# Minibinder variants against a Kickxellaceae GrpE protein homolog

Target, the GrpE protein homolog from Kickxellaceae: MFRAALSKAHYRAPASLPTTPGSLAKRTVPAAYARRFYSDKSEEPAPKKDEASNGAAQEKNSDATASSPAPTTEAGELEKLKKNLAEKDAKIKELKDAYLRSLAEAENIRSRSKVEIENTKSFAIQKFAKDLLDTVDILELALKHVPKDHLADKVVNKSLVDLFEGVDLTKSNLLRTLERHGVESFDPLDKPYDPNTAQALYQAPMPGKTPGSVFAVEKRGYILKGRVLRPAQVGVVLDPSGN

Starting minibinder: SSFMMFYRALVKMRRLSLEILEDLEKIKKAAEKEMKIWGGKGSDPFKEIKEDVEEFMDIMKEIVGMIEKGIRMLQ

A model of the two together, with the target as the first chain:
Amino acid sequence: MFRAALSKAHYRAPASLPTTPGSLAKRTVPAAYARRFYSDKSEEPAPKKDEASNGAAQEKNSDATASSPAPTTEAGELEKLKKNLAEKDAKIKELKDAYLRSLAEAENIRSRSKVEIENTKSFAIQKFAKDLLDTVDILELALKHVPKDHLADKVVNKSLVDLFEGVDLTKSNLLRTLERHGVESFDPLDKPYDPNTAQALYQAPMPGKTPGSVFAVEKRGYILKGRVLRPAQVGVVLDPSGN
Amino acid sequence: SSFMMFYRALVKMRRLSLEILEDLEKIKKAAEKEMKIWGGKGSDPFKEIKEDVEEFMDIMKEIVGMIEKGIRMLQ
């Protein structure tokens, strides 16, 4: 959805949208996300329905047989003029109402487009947080597997020590950069399991620990400005009441 | 070995970071196109989206720079 919608977004929109918003059918970006619903205007001919009913143009050629006296004829002409005016007023109101509905529809389309672009942005951020943070975890695991006694002898193991220090520095700088931008880690160890911020991978009986609490953290959780980017992955003390 | 794990992880992070940066650029351009059409009153909501995306792109560029520095240190 995300990439497909993005690819279609810069493609020219369907051919026709006048100043009033029409349907948003084509180009349809079902994701609508970079779709240019206004810039690909198709002509909306909606206001073409006023047939120029020049019926008010009275028949000059036939008034000679008008049987009505002048007062009746004047009353008939006034009544026809009132009717014509009322019809034009109703048409004006109809056109105004159609115009206002078109404006509201255009605003709704723009509002949905804003929501879709914001959702796509949020998805890209979540993809980054999930994929990059999983890679940070791999770096952290690799650092833990370096034998500490080999690091103590820089003369014999210089290449290993330099590698360890370079990777450790890179990881630290990456995490510091994330913190500068508001990404915070969360460690739920020894706290009650909270499914809003953690995902239980397994349960185990742990005598001496509170049932339903977190006793192991396999992956750290991360939060950006109150939003959970990646839930912590935890082991939870078995709660026998659920069995 | 540990060296291969580190190297592969850094190369993966660089690739993922560059892919995300490319996606953010496309989102920025989509928001810019909507800004050109904006004729409403008040603040343009697509301008806010563009500015948020630009901030995140700056984060990603800094991350790429640090990853590339780390890769050079392994050489």

All structures and binding effects here are computed predictions, not experimental measurements.

## Tyr46 and Asn56

With tyrosine in place of Phe46 and asparagine in place of Phe56, the minibinder is predicted to be a worse binder. Phe46 lies against target Arg110, Ser113, Lys114 and Ile117, and Phe56 against target Ile125 and Phe128. Added polarity may suit these packing sites poorly, but the variant has no reliable pose to confirm it. The start remains the working design.

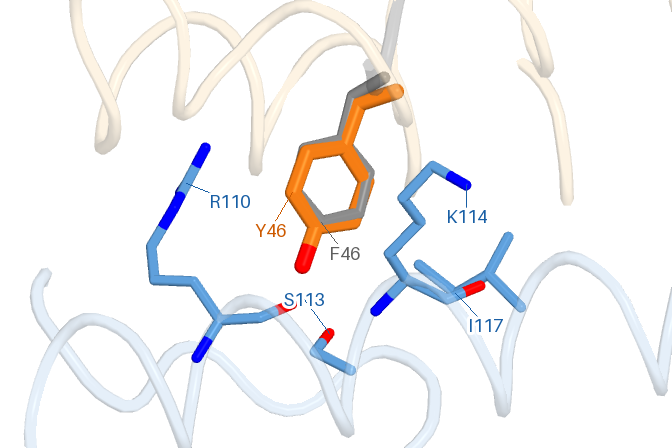
Tyrosine (new, orange) in place of Phe46 (old, gray), overlaid on the earlier pose beside target Arg110, Ser113, Lys114 and Ile117 (blue). In every panel, a dashed line is a polar contact in that particular model; some don't hold up in repeat predictions, and the text doesn't count them.

## Leu34 and Trp37

I'd call leucine in place of Glu34, with tryptophan in place of Ile37, a predicted loser for binding. Glu34 forms a salt bridge and a backbone hydrogen bond with target Arg110, which Ile37 only grazes. Leucine cannot pair with that charge, although the new pose is too uncertain to establish a cause.

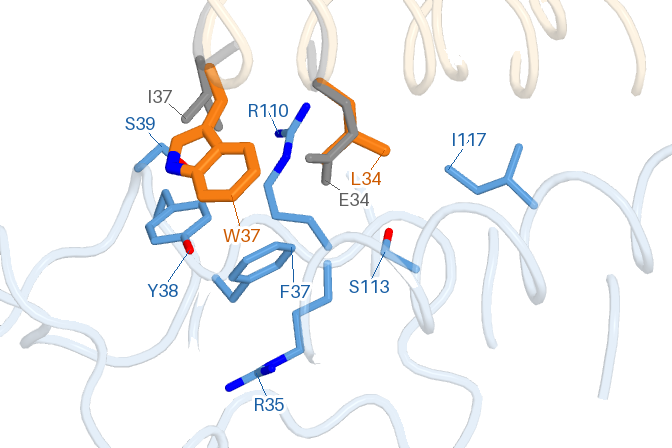
Leu34 and Trp37 overlaid on the earlier pose, near target Arg110, Ser113 and Ile117.

## Ser12 and Gln46

Applied to the working design, serine in place of Lys12 and glutamine in place of Phe46 disfavor predicted binding. Lys12 hardly reaches target Thr135, so losing the well-packed Phe46 ring seems the likelier cause. This variant also cannot be placed reliably.

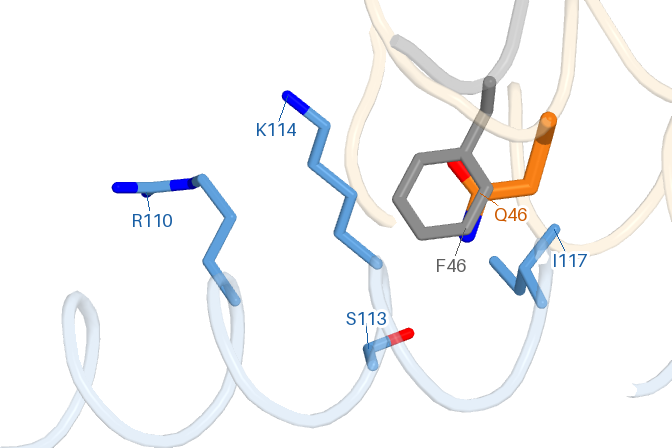
Glutamine in place of Phe46, with target Arg110, Ser113, Lys114 and Ile117.

## Ile2 and Met6

Calculations indicate that isoleucine in place of Ser2 and methionine in place of Phe6 strongly favor complex formation. Ser2 has no lasting contact, whereas Ile2 meets target Ala142 and His145. Met6 keeps target Ala142 and Val167 but trades Leu143, Val146 and Leu163 for Leu139. Extra nonpolar surface and a more flexible side chain may help the first helix settle as the pose shifts. Both mutations are carried forward.

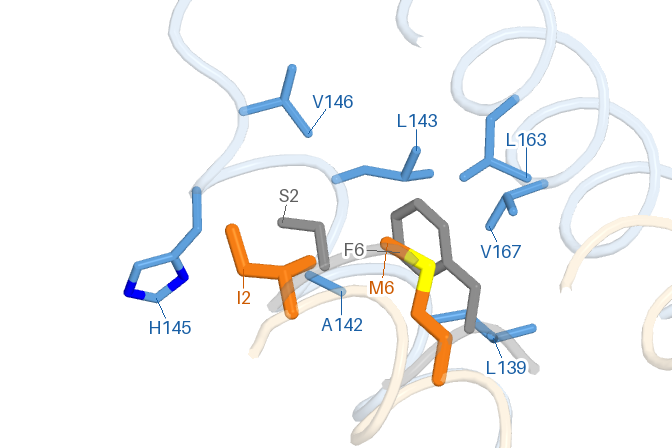
Ile2 and Met6, with target Leu139, Ala142, His145 and Val167.

## Arg33 and Glu52

What arginine in place of Lys33 and glutamate in place of Asp52 do, basically, is boost predicted binding. Neither residue at position 33 holds a steady contact, and either acid at 52 pairs with target Lys121. The shifted pose adds a backbone hydrogen bond between binder Gly42 and target Arg110, but the mutated residues' contacts do not explain the gain. Both join the working design.

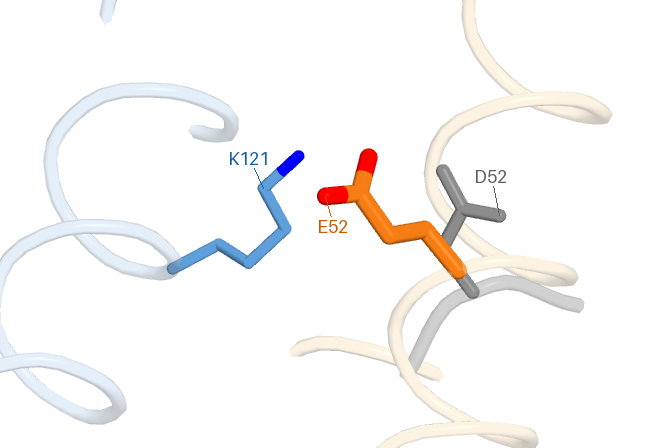
Glutamate in place of Asp52, with target Lys121.

## Phe20, Asp52 and Tyr73

The variant with phenylalanine in place of Ile20, aspartate in place of Glu52 and tyrosine in place of Met73 gives a predicted affinity gain. Phe20 keeps target Ala124 and Phe128 and exchanges Lys127 for Ile125, a plausible hydrophobic seat for a ring. Near the binder's end, position 73 moves from target Gly166 to Asp162 and Leu163. Asp52 retains the bridge to target Lys121. All three are carried forward, with their individual contributions unresolved.

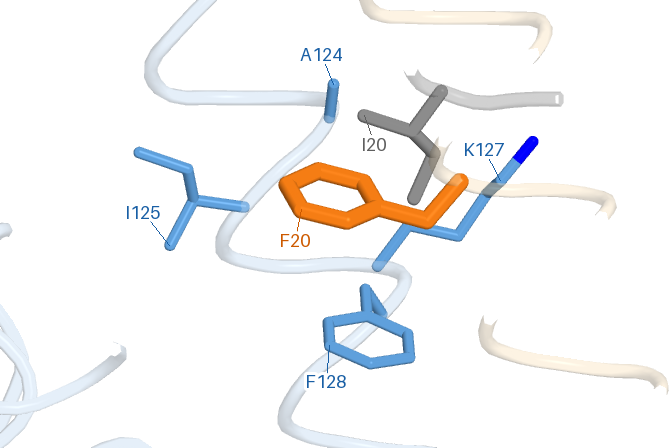
Phenylalanine in place of Ile20, with target Ala124, Ile125, Lys127 and Phe128.

## Ile13, Pro16 and Leu46

Isoleucine in place of Met13, proline in place of Leu16 and leucine in place of Phe46 are expected to make a worse binder. Ile13 loses target Leu139 while gaining Phe128 and Asp131. Pro16 gives up close packing against target Phe128, Asp131 and Leu132, and probably distorts the first helix. Leu46 retains only target Lys114.

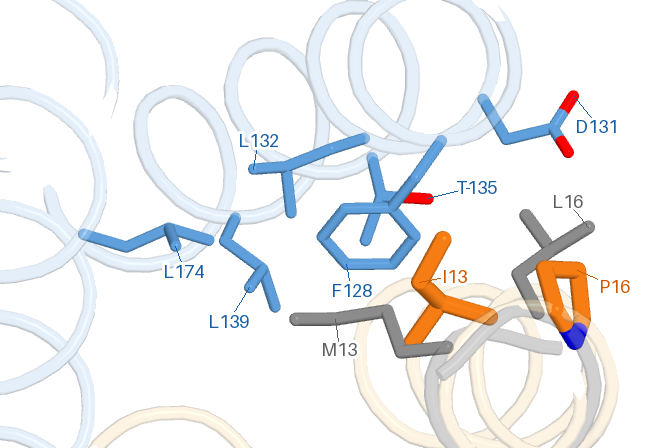
Ile13 and Pro16, with target Phe128, Asp131, Leu132, Thr135 and Leu139.

## Tyr9 and Thr38

I'd call tyrosine in place of Ala9, with threonine in place of Trp38, a loser for modelled binding. Position 9 moves from target Leu139 to Thr135 and Ile138. Trp38 covers target Ala106, Ile109 and Arg110, while the smaller threonine just brushes Arg110. Either added bulk at 9 or lost coverage at 38 could be responsible.

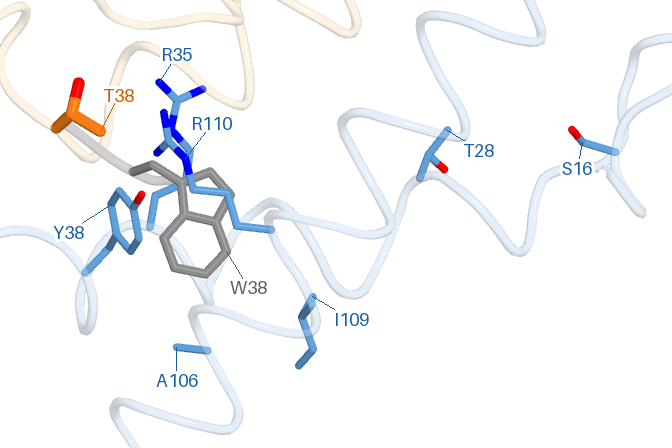
Threonine in place of Trp38, with target Ala106, Ile109 and Arg110.

## Gln38 and His63

Applied to the working design, glutamine in place of Trp38 and histidine in place of Ile63 are predicted to be roughly binding-neutral. Gln38 rests against target Arg110 alone. His63 preserves packing with target Asn173 and Leu174 and adds a hydrogen bond to Thr177, possibly offsetting the lost ring. Neither mutation is kept.

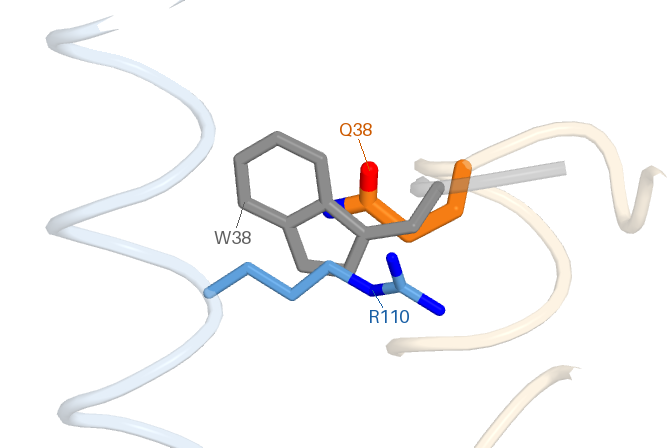
Glutamine in place of Trp38 beside target Arg110, with the old binder overlaid on the new pose.

## Phe40, Gln49 and Phe73

Calculations indicate that phenylalanine in place of Gly40, glutamine in place of Ile49 and phenylalanine in place of Tyr73 are about neutral toward complex formation. Phe40 gives the binder's loop a new contact with target Arg110. Ile49 lies against target Ile117 and Glu118; glutamine keeps the former and hydrogen-bonds to Glu118 and the Lys114 backbone. Phe73 keeps target Leu163 and swaps Asp162 for Ser159. The new contacts bring no net benefit, and the working design stands.

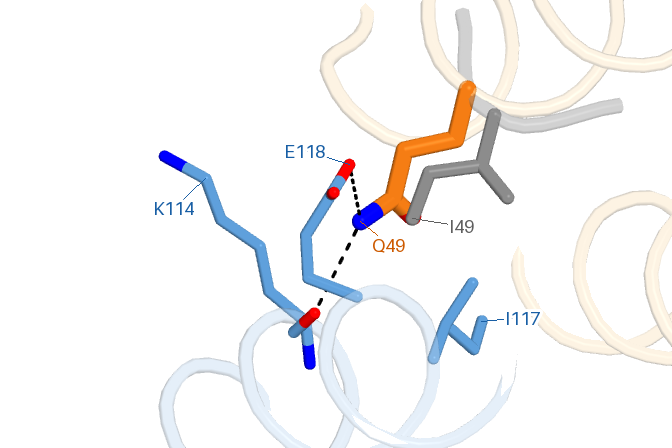
Glutamine in place of Ile49, with target Lys114, Ile117 and Glu118.

## His12, Trp20 and Gly31

What histidine in place of Lys12, tryptophan in place of Phe20 and glycine in place of Ala31 do is sharply reduce predicted binding. Trp20 contacts target Lys127 instead of Ile125, suggesting that the larger ring fits poorly. Positions 12 and 31 have little target contact before or after, though glycine may destabilize the helix.

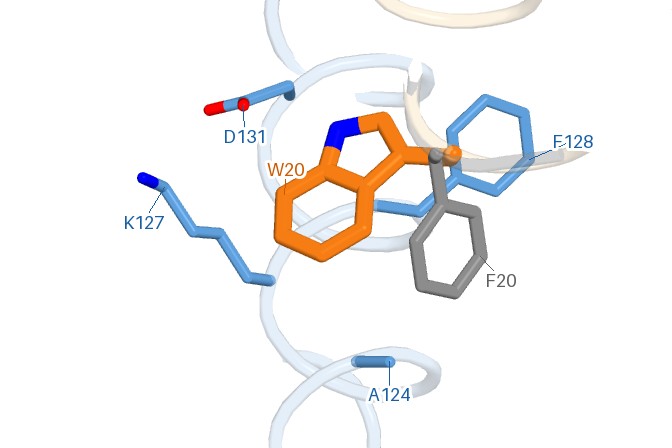
Tryptophan in place of Phe20 near target Ala124, Lys127, Phe128 and Asp131, with the old binder overlaid on the new pose.

## Arg49 and Asp55

The variant with arginine in place of Ile49 and aspartate in place of Glu55 comes out near parity in predicted affinity. Arg49 still lies against target Ile117 and forms a salt bridge with Glu118, while the shorter Asp55 loses the bridge to target Arg180. These effects may cancel, and neither mutation is kept.

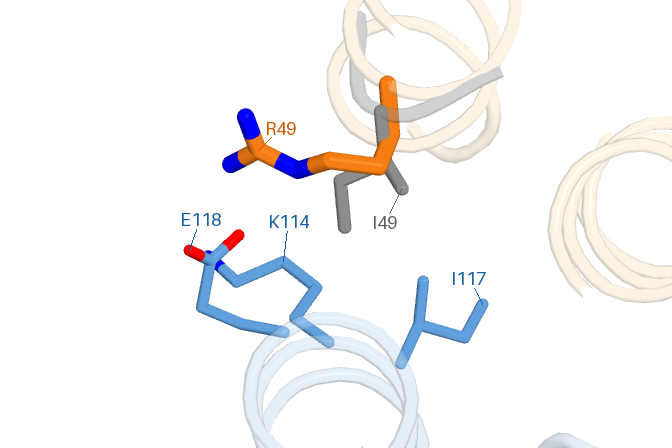
Arginine in place of Ile49, with target Lys114, Ile117 and Glu118.

## Gln52 and Tyr56

Glutamine in place of Asp52 with tyrosine in place of Phe56 is probably a neutral change, as modelled. A hydrogen bond replaces the salt bridge to target Lys121, suggesting that an uncharged partner can serve there. Tyr56 keeps target Ile125 but leaves Thr177 and His181. The working design is unchanged.

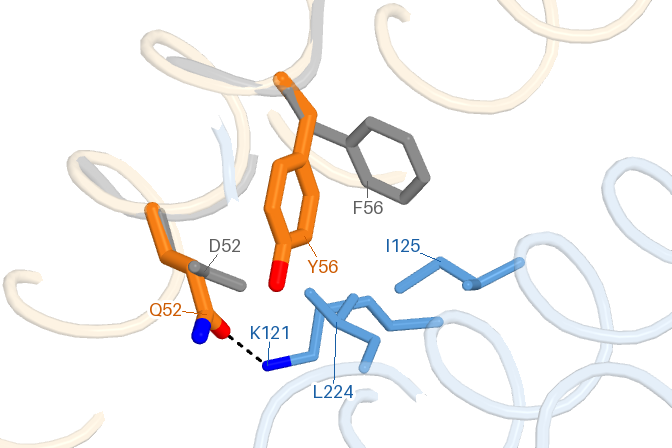
Gln52 and Tyr56 near target Lys121 and Ile125, with the old binder overlaid on the new pose.

## Leu34 and Thr52

I'd call leucine in place of Glu34, with threonine in place of Asp52, a heavy loser for predicted binding. Leu34 rests against target Ser113 as glutamate does, but Thr52 loses target Lys121. That loss may matter, although Leu34 also appears in an earlier unfavorable variant and may share the blame.

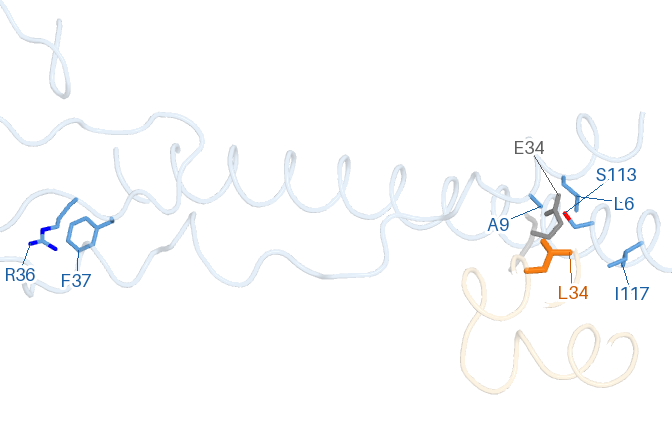
Leucine in place of Glu34, with target Ser113 and Ile117.

## Lys37, Phe38 and Ile60

Applied to the working design, lysine in place of Ile37, phenylalanine in place of Trp38 and isoleucine in place of Met60 disfavor computed binding. Lys37 loses a marginal contact with target Tyr33. Phe38 keeps target Arg110 without Ala106 or Ile109, and Ile60 keeps target Phe128 without Leu174. Shorter reach at both packing sites may add up.

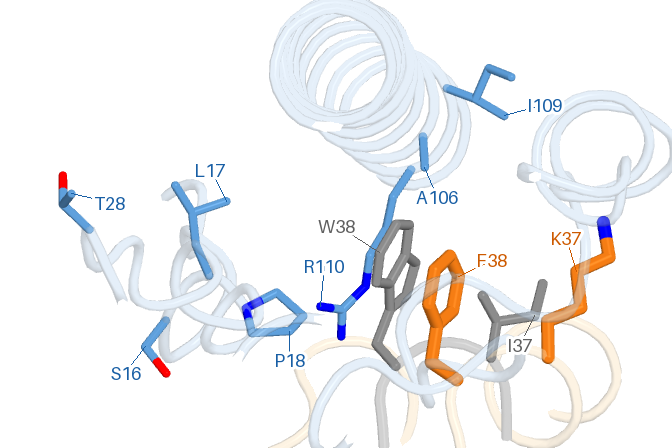
Lys37 and Phe38, with target Ala106, Ile109 and Arg110.

## Phe2 and Tyr20

Calculations indicate that phenylalanine in place of Ile2 and tyrosine in place of Phe20 disfavor complex formation. Binder position 2 moves from target His145 to Ala142 and Val146. Tyr20 keeps target Phe128 but leaves Ala124 and Ile125 and hydrogen-bonds to Asp131. Its hydroxyl may draw the ring out of its hydrophobic seat.

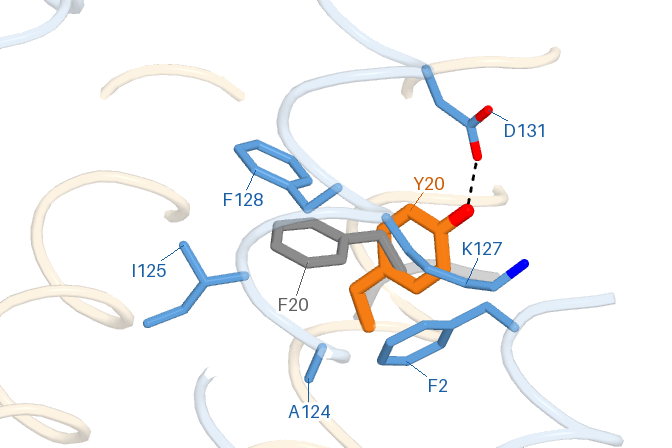
Tyrosine in place of Phe20, with target Ala124, Ile125, Lys127, Phe128 and Asp131.

## Asp20, Asp34 and Gly52

What aspartate in place of both Phe20 and Glu34, with glycine in place of Asp52, does is reduce expected binding. Asp20 trades aromatic packing for a salt bridge to target Lys127, close to the like charge of target Asp131. Asp34 hydrogen-bonds to target Ser113, while Gly52 scarcely reaches target Lys121. The new polar contacts apparently fail to cover the losses.

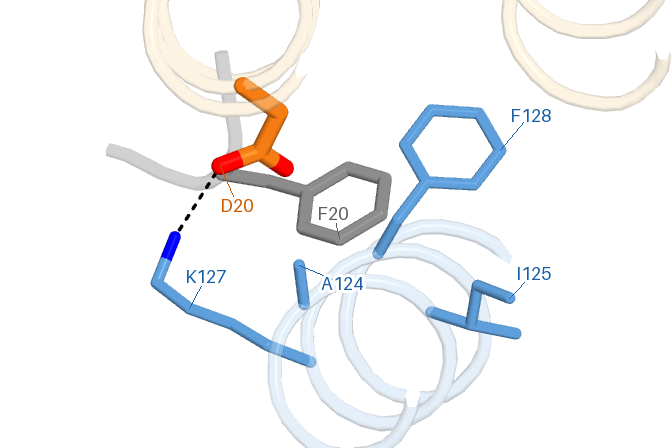
Aspartate in place of Phe20, with target Ala124, Ile125, Lys127 and Phe128.

## Ala10 and Gly30

The variant with alanine in place of Leu10 and glycine in place of Ala30 shows a predicted affinity loss. Position 10 no longer reaches target Leu139, and position 30 now only skims target Ile117. Binder Phe3 also leaves target Leu160 and Leu163. Thinner packing and a more flexible helix are both plausible causes.

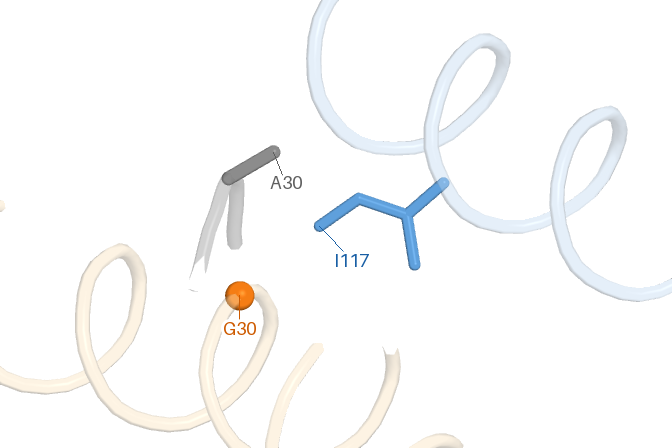
Glycine in place of Ala30, with target Ile117.

## The design with Ile2, Met6, Phe20, Arg33 and Tyr73

The best design overall is the sixth variant, which has a confidently modelled interface and is predicted to bind far better than the start.

Its sequence: SIFMMMYRALVKMRRLSLEFLEDLEKIKKAAEREMKIWGGKGSDPFKEIKEDVEEFMDIMKEIVGMIEKGIRYLQ

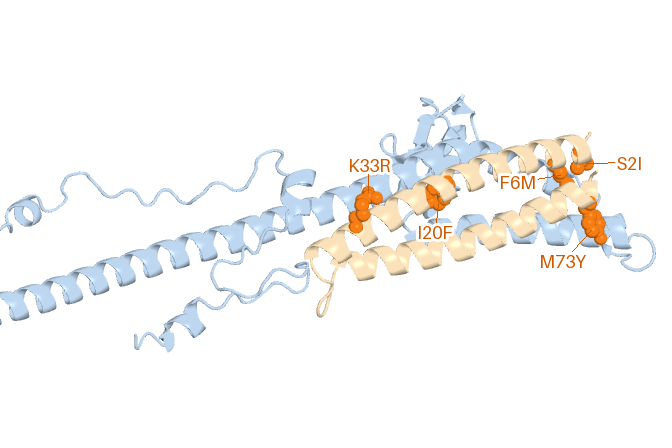
The final complex, with the target pale blue, the binder pale orange and side chains that differ from the start as orange spheres.

## What this target wants from a binder

The predictions favor a long nonpolar face across both binder helices. On the first, Ile2, Phe3, Met6, Leu10, Met13 and Leu16 cover the target from Phe128 to His145 and around Leu163. Position 20 does best with phenylalanine against target Ala124, Ile125 and Phe128. On the second, the predictions favor keeping Phe46 against target Arg110 to Ile117, and Met60 spanning target Phe128 and Leu174.

Among polar residues, they favor retaining Glu34 and giving target Lys121 an acid or glutamine at binder position 52. Positions 49, 63 and 73 appear more tolerant. Tryptophan gives the broadest coverage at 38, although glutamine there is neutral alongside His63.

The predictions argue against larger, hydroxylated or charged replacements for Phe20, against proline or glycine within the first helix, and against trimming the side chains that reach target Leu139. Every variant combines mutations, so these single-position preferences remain inferences.